# Substitutions in a minibinder against a histidine triad nucleotide-binding protein

A tyrosine on a strand of the target, a histidine triad nucleotide-binding protein from Chloroflexota, lay at the heart of this binding site. A 63-residue minibinder paired with the backbone on either side of it and reached across to a neighbouring helix. All structures and binding outcomes here were computed, and none was measured.

Target sequence: MTKTSCILCEVAHGRAPGKIHYEDNDIAVFDNVLDWAPIMILFVPKEHISQKQLWQNKDLFHKISTLAVDIGNDICPDGFRLLSNFGSDGLQTQDHAHLHLLGGKRLGFYLNF

Starting binder: SRARRRELVRQARARFRAERRAAGLPADDDDYGALYLDDDTVRIYGIDSSGRVASATYRRPSQ

The two are predicted to dock like this:
Amino acid sequence: MTKTSCILCEVAHGRAPGKIHYEDNDIAVFDNVLDWAPIMILFVPKEHISQKQLWQNKDLFHKISTLAVDIGNDICPDGFRLLSNFGSDGLQTQDHAHLHLLGGKRLGFYLNF
Amino acid sequence: SRARRRELVRQARARFRAERRAAGLPADDDDYGALYLDDDTVRIYGIDSSGRVASATYRRPSQ
């Protein structure tokens, strides 16, 4: 399959609309389409890799997580939440790896069954 | 504008690289990422082979 079937690939490479906050050769950071909080952004590897591949890649995951904390501290000085979803029960909807940053307000509890 | 942002980033990356060379740090990486803080302000990120992150913020002069 081509990368054109993956929306995260398309945004990360500038082939689809997205508000890009940060980019380098390996990573793009851009707004989530969801607006549950004033700040919802995605840290996305430009290569189409799985969530497992990202989290098990020592150098790339360290780079993404380090950037996420640094950017989070800058744009959300009162706090933020970082997360990734794995599998159906984790509500993963995109196979392309990504790390969420949520902030800009007091966030709710994790679960409310 | 995108053109203003690209030029700011280009100049900031060059300054970041020059400052790293002056400090005796590795400066051969051409993959310094850019965080757009606003239309006139960018933060440049360098990540070395050990995964350490260095960054610096550059502002376009007012006037």
């Amino acid at each position: 399959m081509t990368k054109t079937s993956c929306i995260l690939c398309e945004v990360a490479h500038g082939r689809a609309p997205g508000k890009i906050h940060y980019e380098d050769n390996d990573i793009a950071v851009f707004d989530n389409v969801l607006d549950w909080a004033p700040i919802m952004i995605l840290f996305v590897p430009k290569e189409h890799i799985s969530q497992k591949q990202l989290w098990q890649n020592k150098d790339l995951f360290h780079k993404i997580s380090t950037l996420a904390v640094d950017i989070g501290n800058d744009i959300c000085p009162d706090g933020f939440r970082l997360l990734s979803n794995f599998g159906s029960d984790g509500l993963q909807t995109q196979d392309h790896a990504h790390l969420h940053l949520l902030g800009g307000k007091r966030l709710g509890f994790y679960l409310n069954f | 504008s995108r053109a203003r942002r690209r030029e700011l980033v280009r100049q900031a990356r060059a300054r970041f690289r020059a400052e790293r060379r002056a400090a005796g740090l590795p400066a051969d990486d051409d993959d310094y990422g850019a965080l757009y803080l606003d239309d006139d302000t960018v933060r440049i990120y360098g990540i070395d082979s050990s995964g350490r992150v260095a960054s610096a913020t550059y502002r376009r002069p007012s006037q």

Each step made one substitution in the parent, meaning the best design up to that point.

## Step 1: p.Asp31Gln

Predicted affinity fell sharply with p.Asp31Gln, in a binder loop. The aspartate had formed a salt bridge with target Lys63 and hydrogen bonds with Asn25, while the variant could not be placed reliably. Glutamine removed a negative charge near the target's acidic Asp24 and Asp26, but losing the salt bridge may have outweighed that relief.

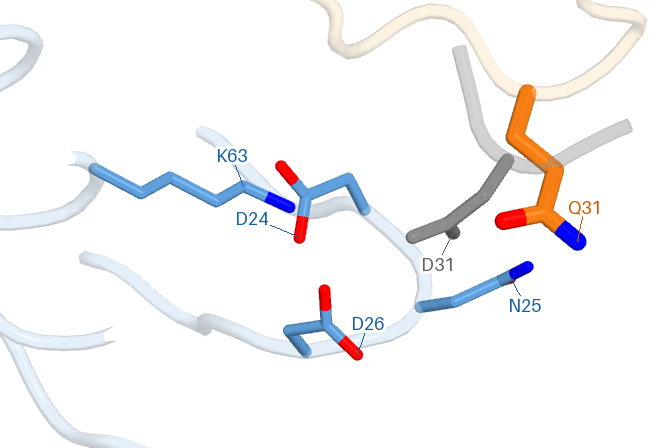
The p.Asp31Gln substitution, with the old side chain in gray, the new one in orange, and target Asp24, Asn25, Asp26 and Lys63 in blue. Throughout, dashed lines are the polar contacts of just the one model drawn; the text follows the consensus of the predictions, so the two can differ.

## Step 2: p.Tyr45Trp

On the binder's second strand, p.Tyr45Trp gave a far better predicted binder, which became the parent. Tyrosine had rested against target Tyr22, Leu67 and Asp70. Tryptophan kept the Tyr22 and Leu67 contacts and a hydrogen bond to Asp70, and extended to Lys63 and Thr66. Its larger ring probably covered the helix better while still offering a hydrogen-bond donor. The gain came even though binder Asp31 lost its packing against target Asp24 and Asn25, as did binder Ile47 against Leu67.

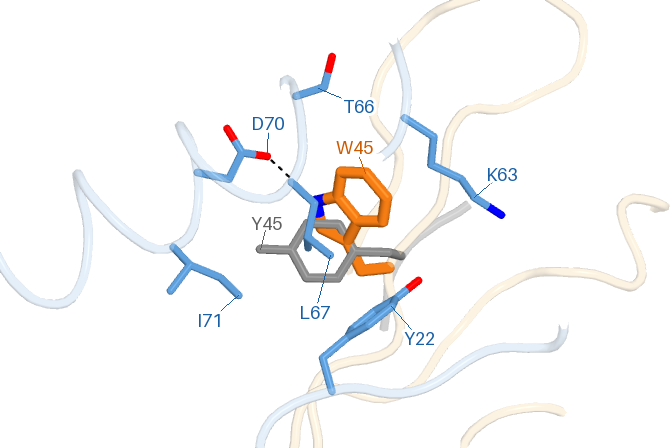
The p.Tyr45Trp substitution among target Tyr22, Lys63, Thr66, Leu67 and Asp70.

## Step 3: p.Leu35Gly

With p.Leu35Gly in its first strand, the design was predicted to bind much more weakly. Leucine had nestled against target His21, Tyr22 and Ile71, and no dependable complex emerged without it. Glycine likely both emptied this space and loosened the strand.

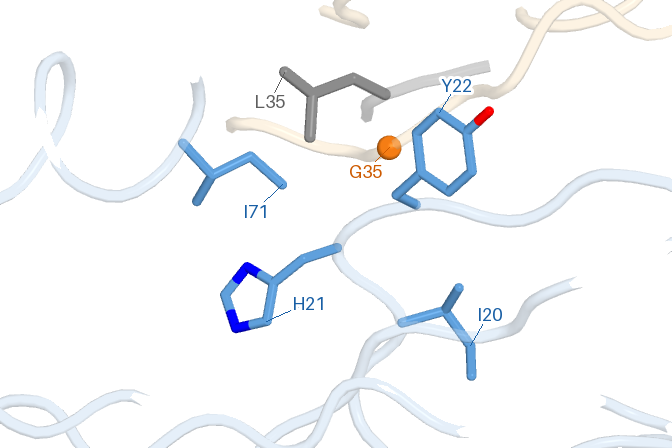
Target Ile20, His21, Tyr22 and Ile71 around p.Leu35Gly.

## Step 4: p.Val53Ala

The third-strand substitution p.Val53Ala was expected to reduce affinity. Both side chains only grazed target Thr66 and Asp70, and the backbone of binder Gly51 gained a hydrogen bond to target His62, so the contacts did not explain the loss. Valine's stronger preference for strands may have mattered.

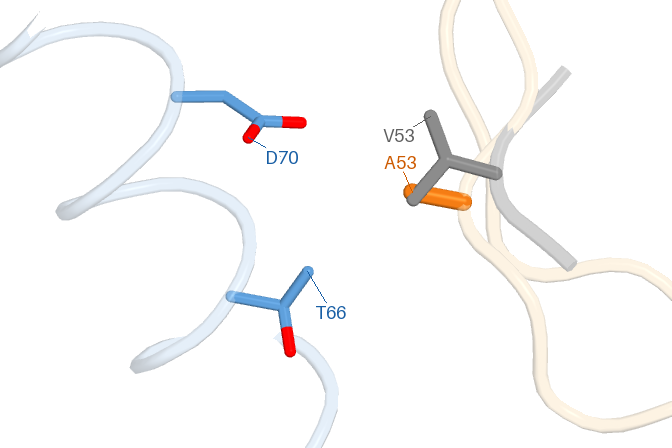
The p.Val53Ala substitution beside target Thr66 and Asp70.

## Step 5: p.Gly33His

A far poorer predicted binder resulted from p.Gly33His. This first-strand glycine had lightly brushed target Tyr22, Glu23 and Asp24, and histidine left the binding arrangement uncertain. There may have been too little room for a ring so near the target strand.

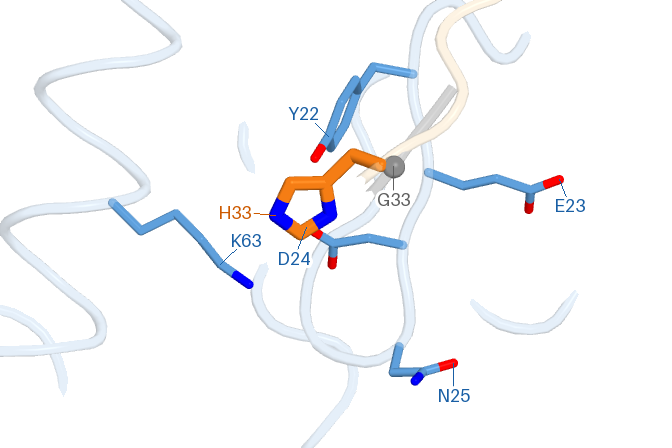
The p.Gly33His variant laid onto the parent's pose, near target Tyr22, Glu23 and Asp24.

## Step 6: p.Val53Tyr

Predicted affinity fell steeply with p.Val53Tyr. Tyrosine pressed against target Thr66, which valine had only skimmed, so the contacts offered no clear reason. Since both a smaller and a larger residue did worse, valine's compact, branched shape may have suited the binder's own sheet.

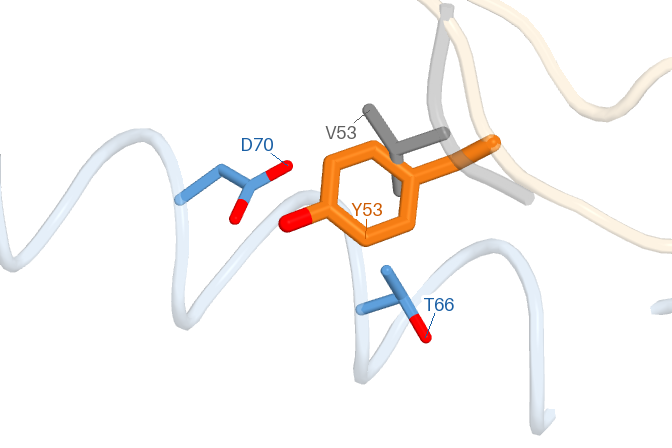
Target Thr66 and Asp70 next to p.Val53Tyr.

## Step 7: p.Gly33Arg

Introducing p.Gly33Arg was expected to reduce affinity greatly. Glycine's glancing contact with target Tyr22, Glu23 and Asp24 gave way to a model with no trustworthy placement. Arginine could in principle complement those acidic residues, but, as with histidine, bulk probably mattered more.

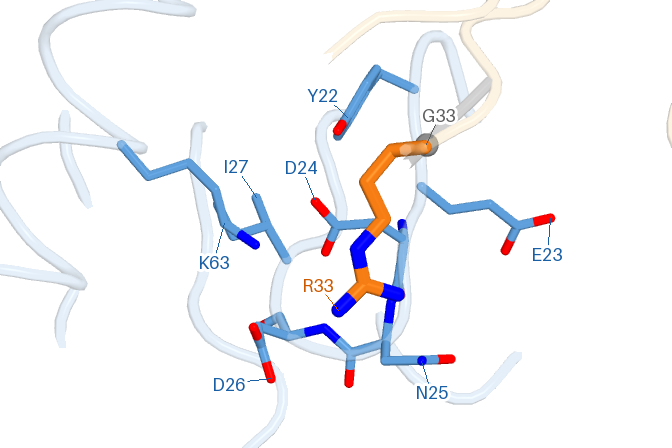
The p.Gly33Arg variant overlaid on the parent's pose, with target Tyr22 through Ile27 and Lys63.

## Step 8: p.Leu35Trp

Predicted affinity rose with p.Leu35Trp, which joined Trp45 in the new parent. Leucine had contacted target His21, Tyr22 and Ile71, whereas tryptophan lay against Asp70, Ile71 and Asp74. Packing thus shifted from the target's strand toward its helix, where the broad ring plausibly covered Ile71 together with the carbon atoms of the nearby aspartates.

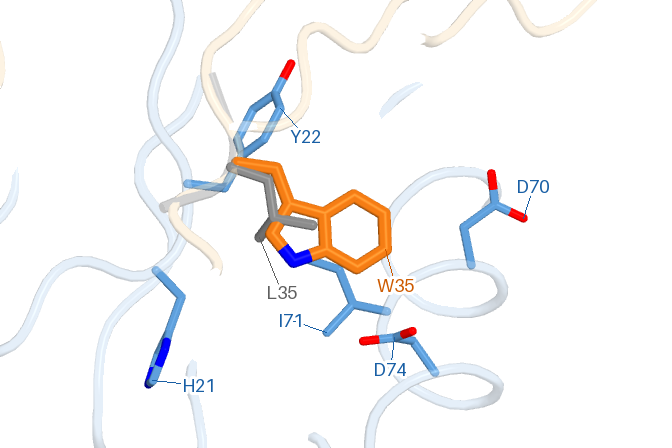
The p.Leu35Trp substitution with target His21, Tyr22, Asp70, Ile71 and Asp74.

## Step 9: p.Gly33Arg

Repeated in the new parent, p.Gly33Arg again gave a design predicted to bind much more weakly. Glycine had still sat at the fringe of target Tyr22, Glu23 and Asp24, and the arginine variant found no convincing fit. Trp35 had apparently done nothing to ease the restriction here.

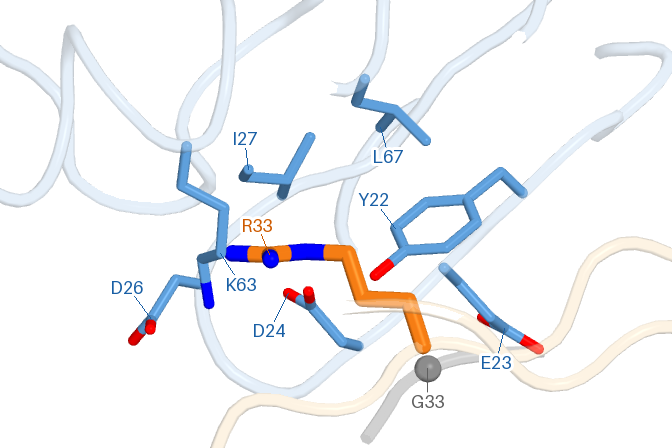
The p.Gly33Arg variant laid onto the new parent's pose, near target Tyr22, Glu23, Asp24, Lys63 and Leu67.

## Step 10: p.Tyr36Glu

The first-strand substitution p.Tyr36Glu made a far poorer predicted binder. Tyrosine had leaned on target Ile20 and Glu23, hydrogen-bonded to Glu23 and paired through its backbone with His21. The variant could not be positioned with confidence, possibly because it lacked the aromatic surface and brought a negative charge toward Glu23.

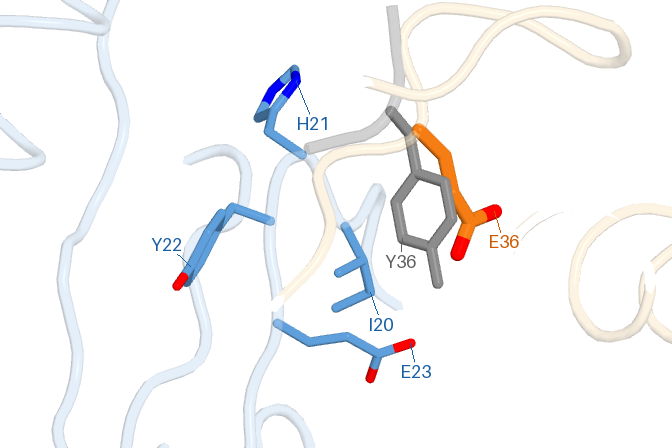
The p.Tyr36Glu variant superimposed on the parent's pose, with target Ile20, His21, Tyr22 and Glu23.

## Step 11: p.Ala34Leu

Predicted affinity was essentially unchanged by p.Ala34Leu, and the parent was kept. Both residues joined the binder's first strand to target Glu23 through backbone hydrogen bonding. Such pairing needs no particular side chain, which probably explained the tolerance.

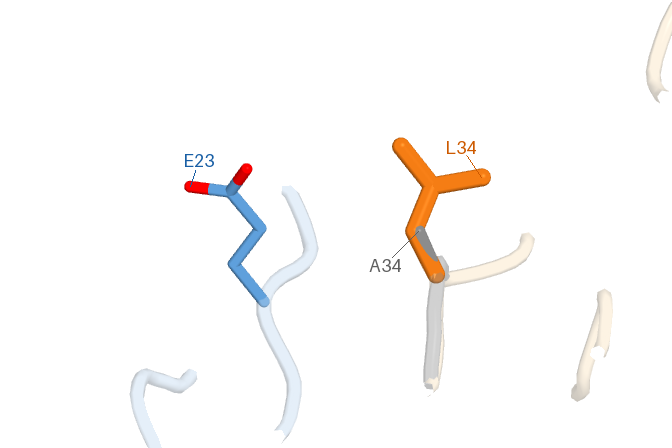
The p.Ala34Leu substitution opposite target Glu23.

## Step 12: p.Arg2Ala

In the binder's first helix, p.Arg2Ala left predicted affinity about level and was not retained. Arginine had made only faint contact with target Gly14, and alanine made no lasting contact, suggesting there was little to lose.

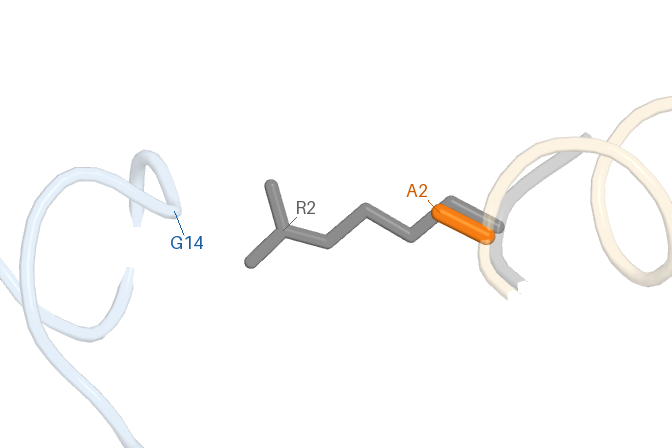
The p.Arg2Ala substitution near target Gly14.

## Step 13: p.Trp45Ala

The design carrying p.Trp45Ala was predicted to bind far more weakly. Tryptophan had spanned target Tyr22, Lys63, Thr66 and Leu67 and hydrogen-bonded to Asp70. With alanine, no reliable binding mode appeared, presumably because a methyl group could supply neither the surface nor the bond.

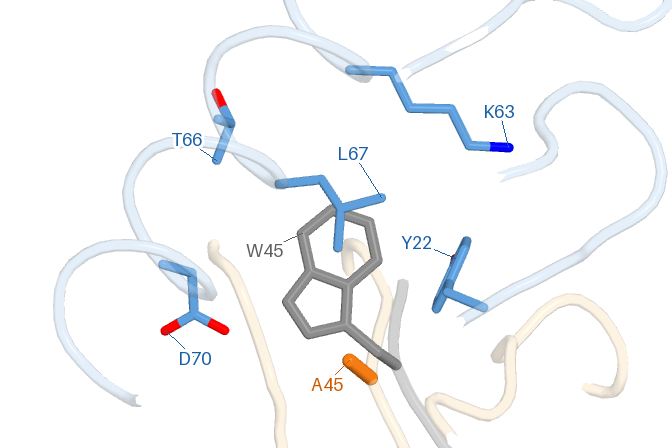
Target Tyr22, Lys63, Thr66, Leu67 and Asp70 around p.Trp45Ala.

## Step 14: p.Tyr32Phe

A comparable predicted binder came from p.Tyr32Phe, so the parent stayed. Either ring, at the start of the first strand, scarcely reached target Asp24, and the hydroxyl appeared dispensable.

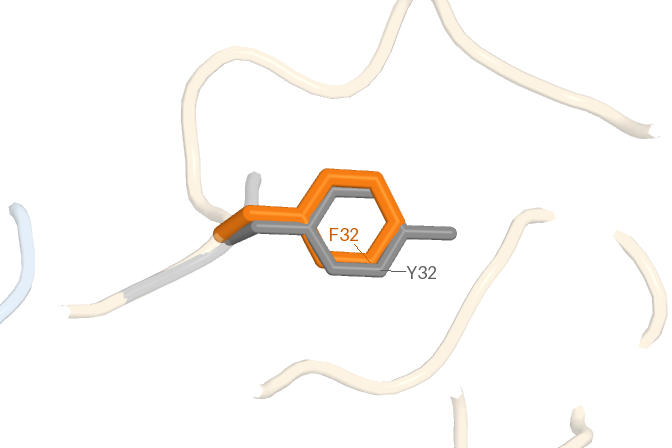
The p.Tyr32Phe substitution, with no target residue close enough to be drawn.

## Step 15: p.Ile47Thr

Predicted affinity fell with p.Ile47Thr, on the second strand. Isoleucine had sat against target Lys63 and Thr66, which threonine hardly reached. The smaller, more polar residue probably covered their nonpolar portions less well, and a new hydrogen bond from the binder's Gly51 backbone to target His62 did not compensate.

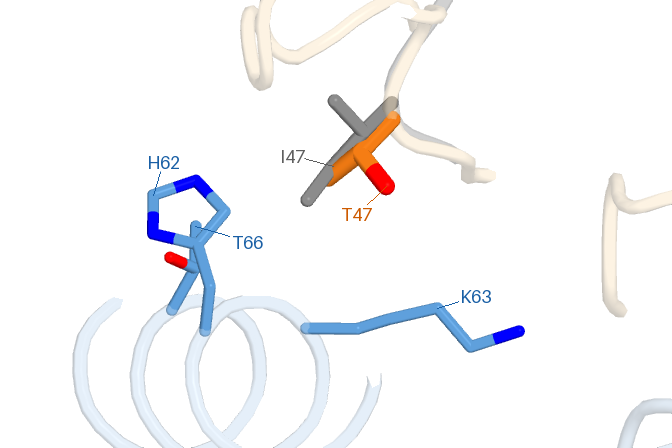
The p.Ile47Thr substitution beside target His62, Lys63 and Thr66.

## Step 16: p.Ala34Lys

With p.Ala34Lys, the design was predicted to bind about as tightly as the parent, which was kept. Lysine preserved the backbone bond to target Glu23 and added packing against it. Binder Asp31 gained a hydrogen bond to target Asn25, and binder Trp35 gained contact with target Tyr22, but binder Tyr36 lost its packing and hydrogen bond with Glu23. These changes may have cancelled out.

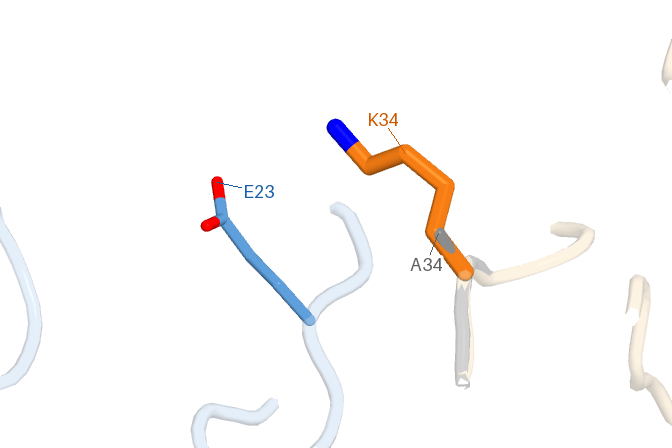
Target Glu23 alongside p.Ala34Lys.

## The design with p.Leu35Trp and p.Tyr45Trp

The best design overall carried p.Leu35Trp and p.Tyr45Trp. Its interface was modelled with confidence, and it was predicted to bind far more tightly than the starting binder.

Final binder: SRARRRELVRQARARFRAERRAAGLPADDDDYGAWYLDDDTVRIWGIDSSGRVASATYRRPSQ

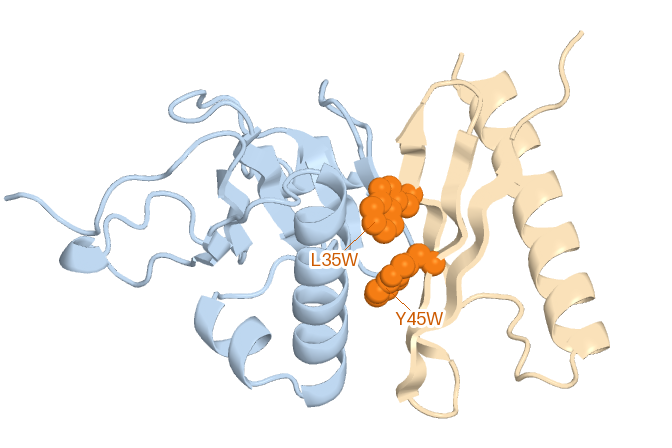
The whole final complex, with the target in pale blue, the binder in pale orange and the side chains that differ from the start as orange spheres.

## What this target wanted from a binder

The predictions favored a binder strand paired with the backbone of target His21 and Glu23, together with broad side chains against the target helix from Lys63 to Asp74. Tryptophan was the best residue tried at binder position 45, where it combined packing with a hydrogen bond, and at position 35, where it covered target Ile71. Aromatic Tyr36 and hydrophobic Ile47 on the binder supported these anchors. Binder positions 2, 32 and 34 tolerated the substitutions tried, without benefit.

The predictions also favored keeping the binder's tiny Gly33 and branched Val53, despite their slight contact with the target. Aspartate was preferred to glutamine at binder position 31, though this was tested only in the starting design. The changes to avoid were bulk at 33, truncation at 35 or 45, an acidic side chain at 36, a smaller polar one at 47, and alanine or tyrosine at 53.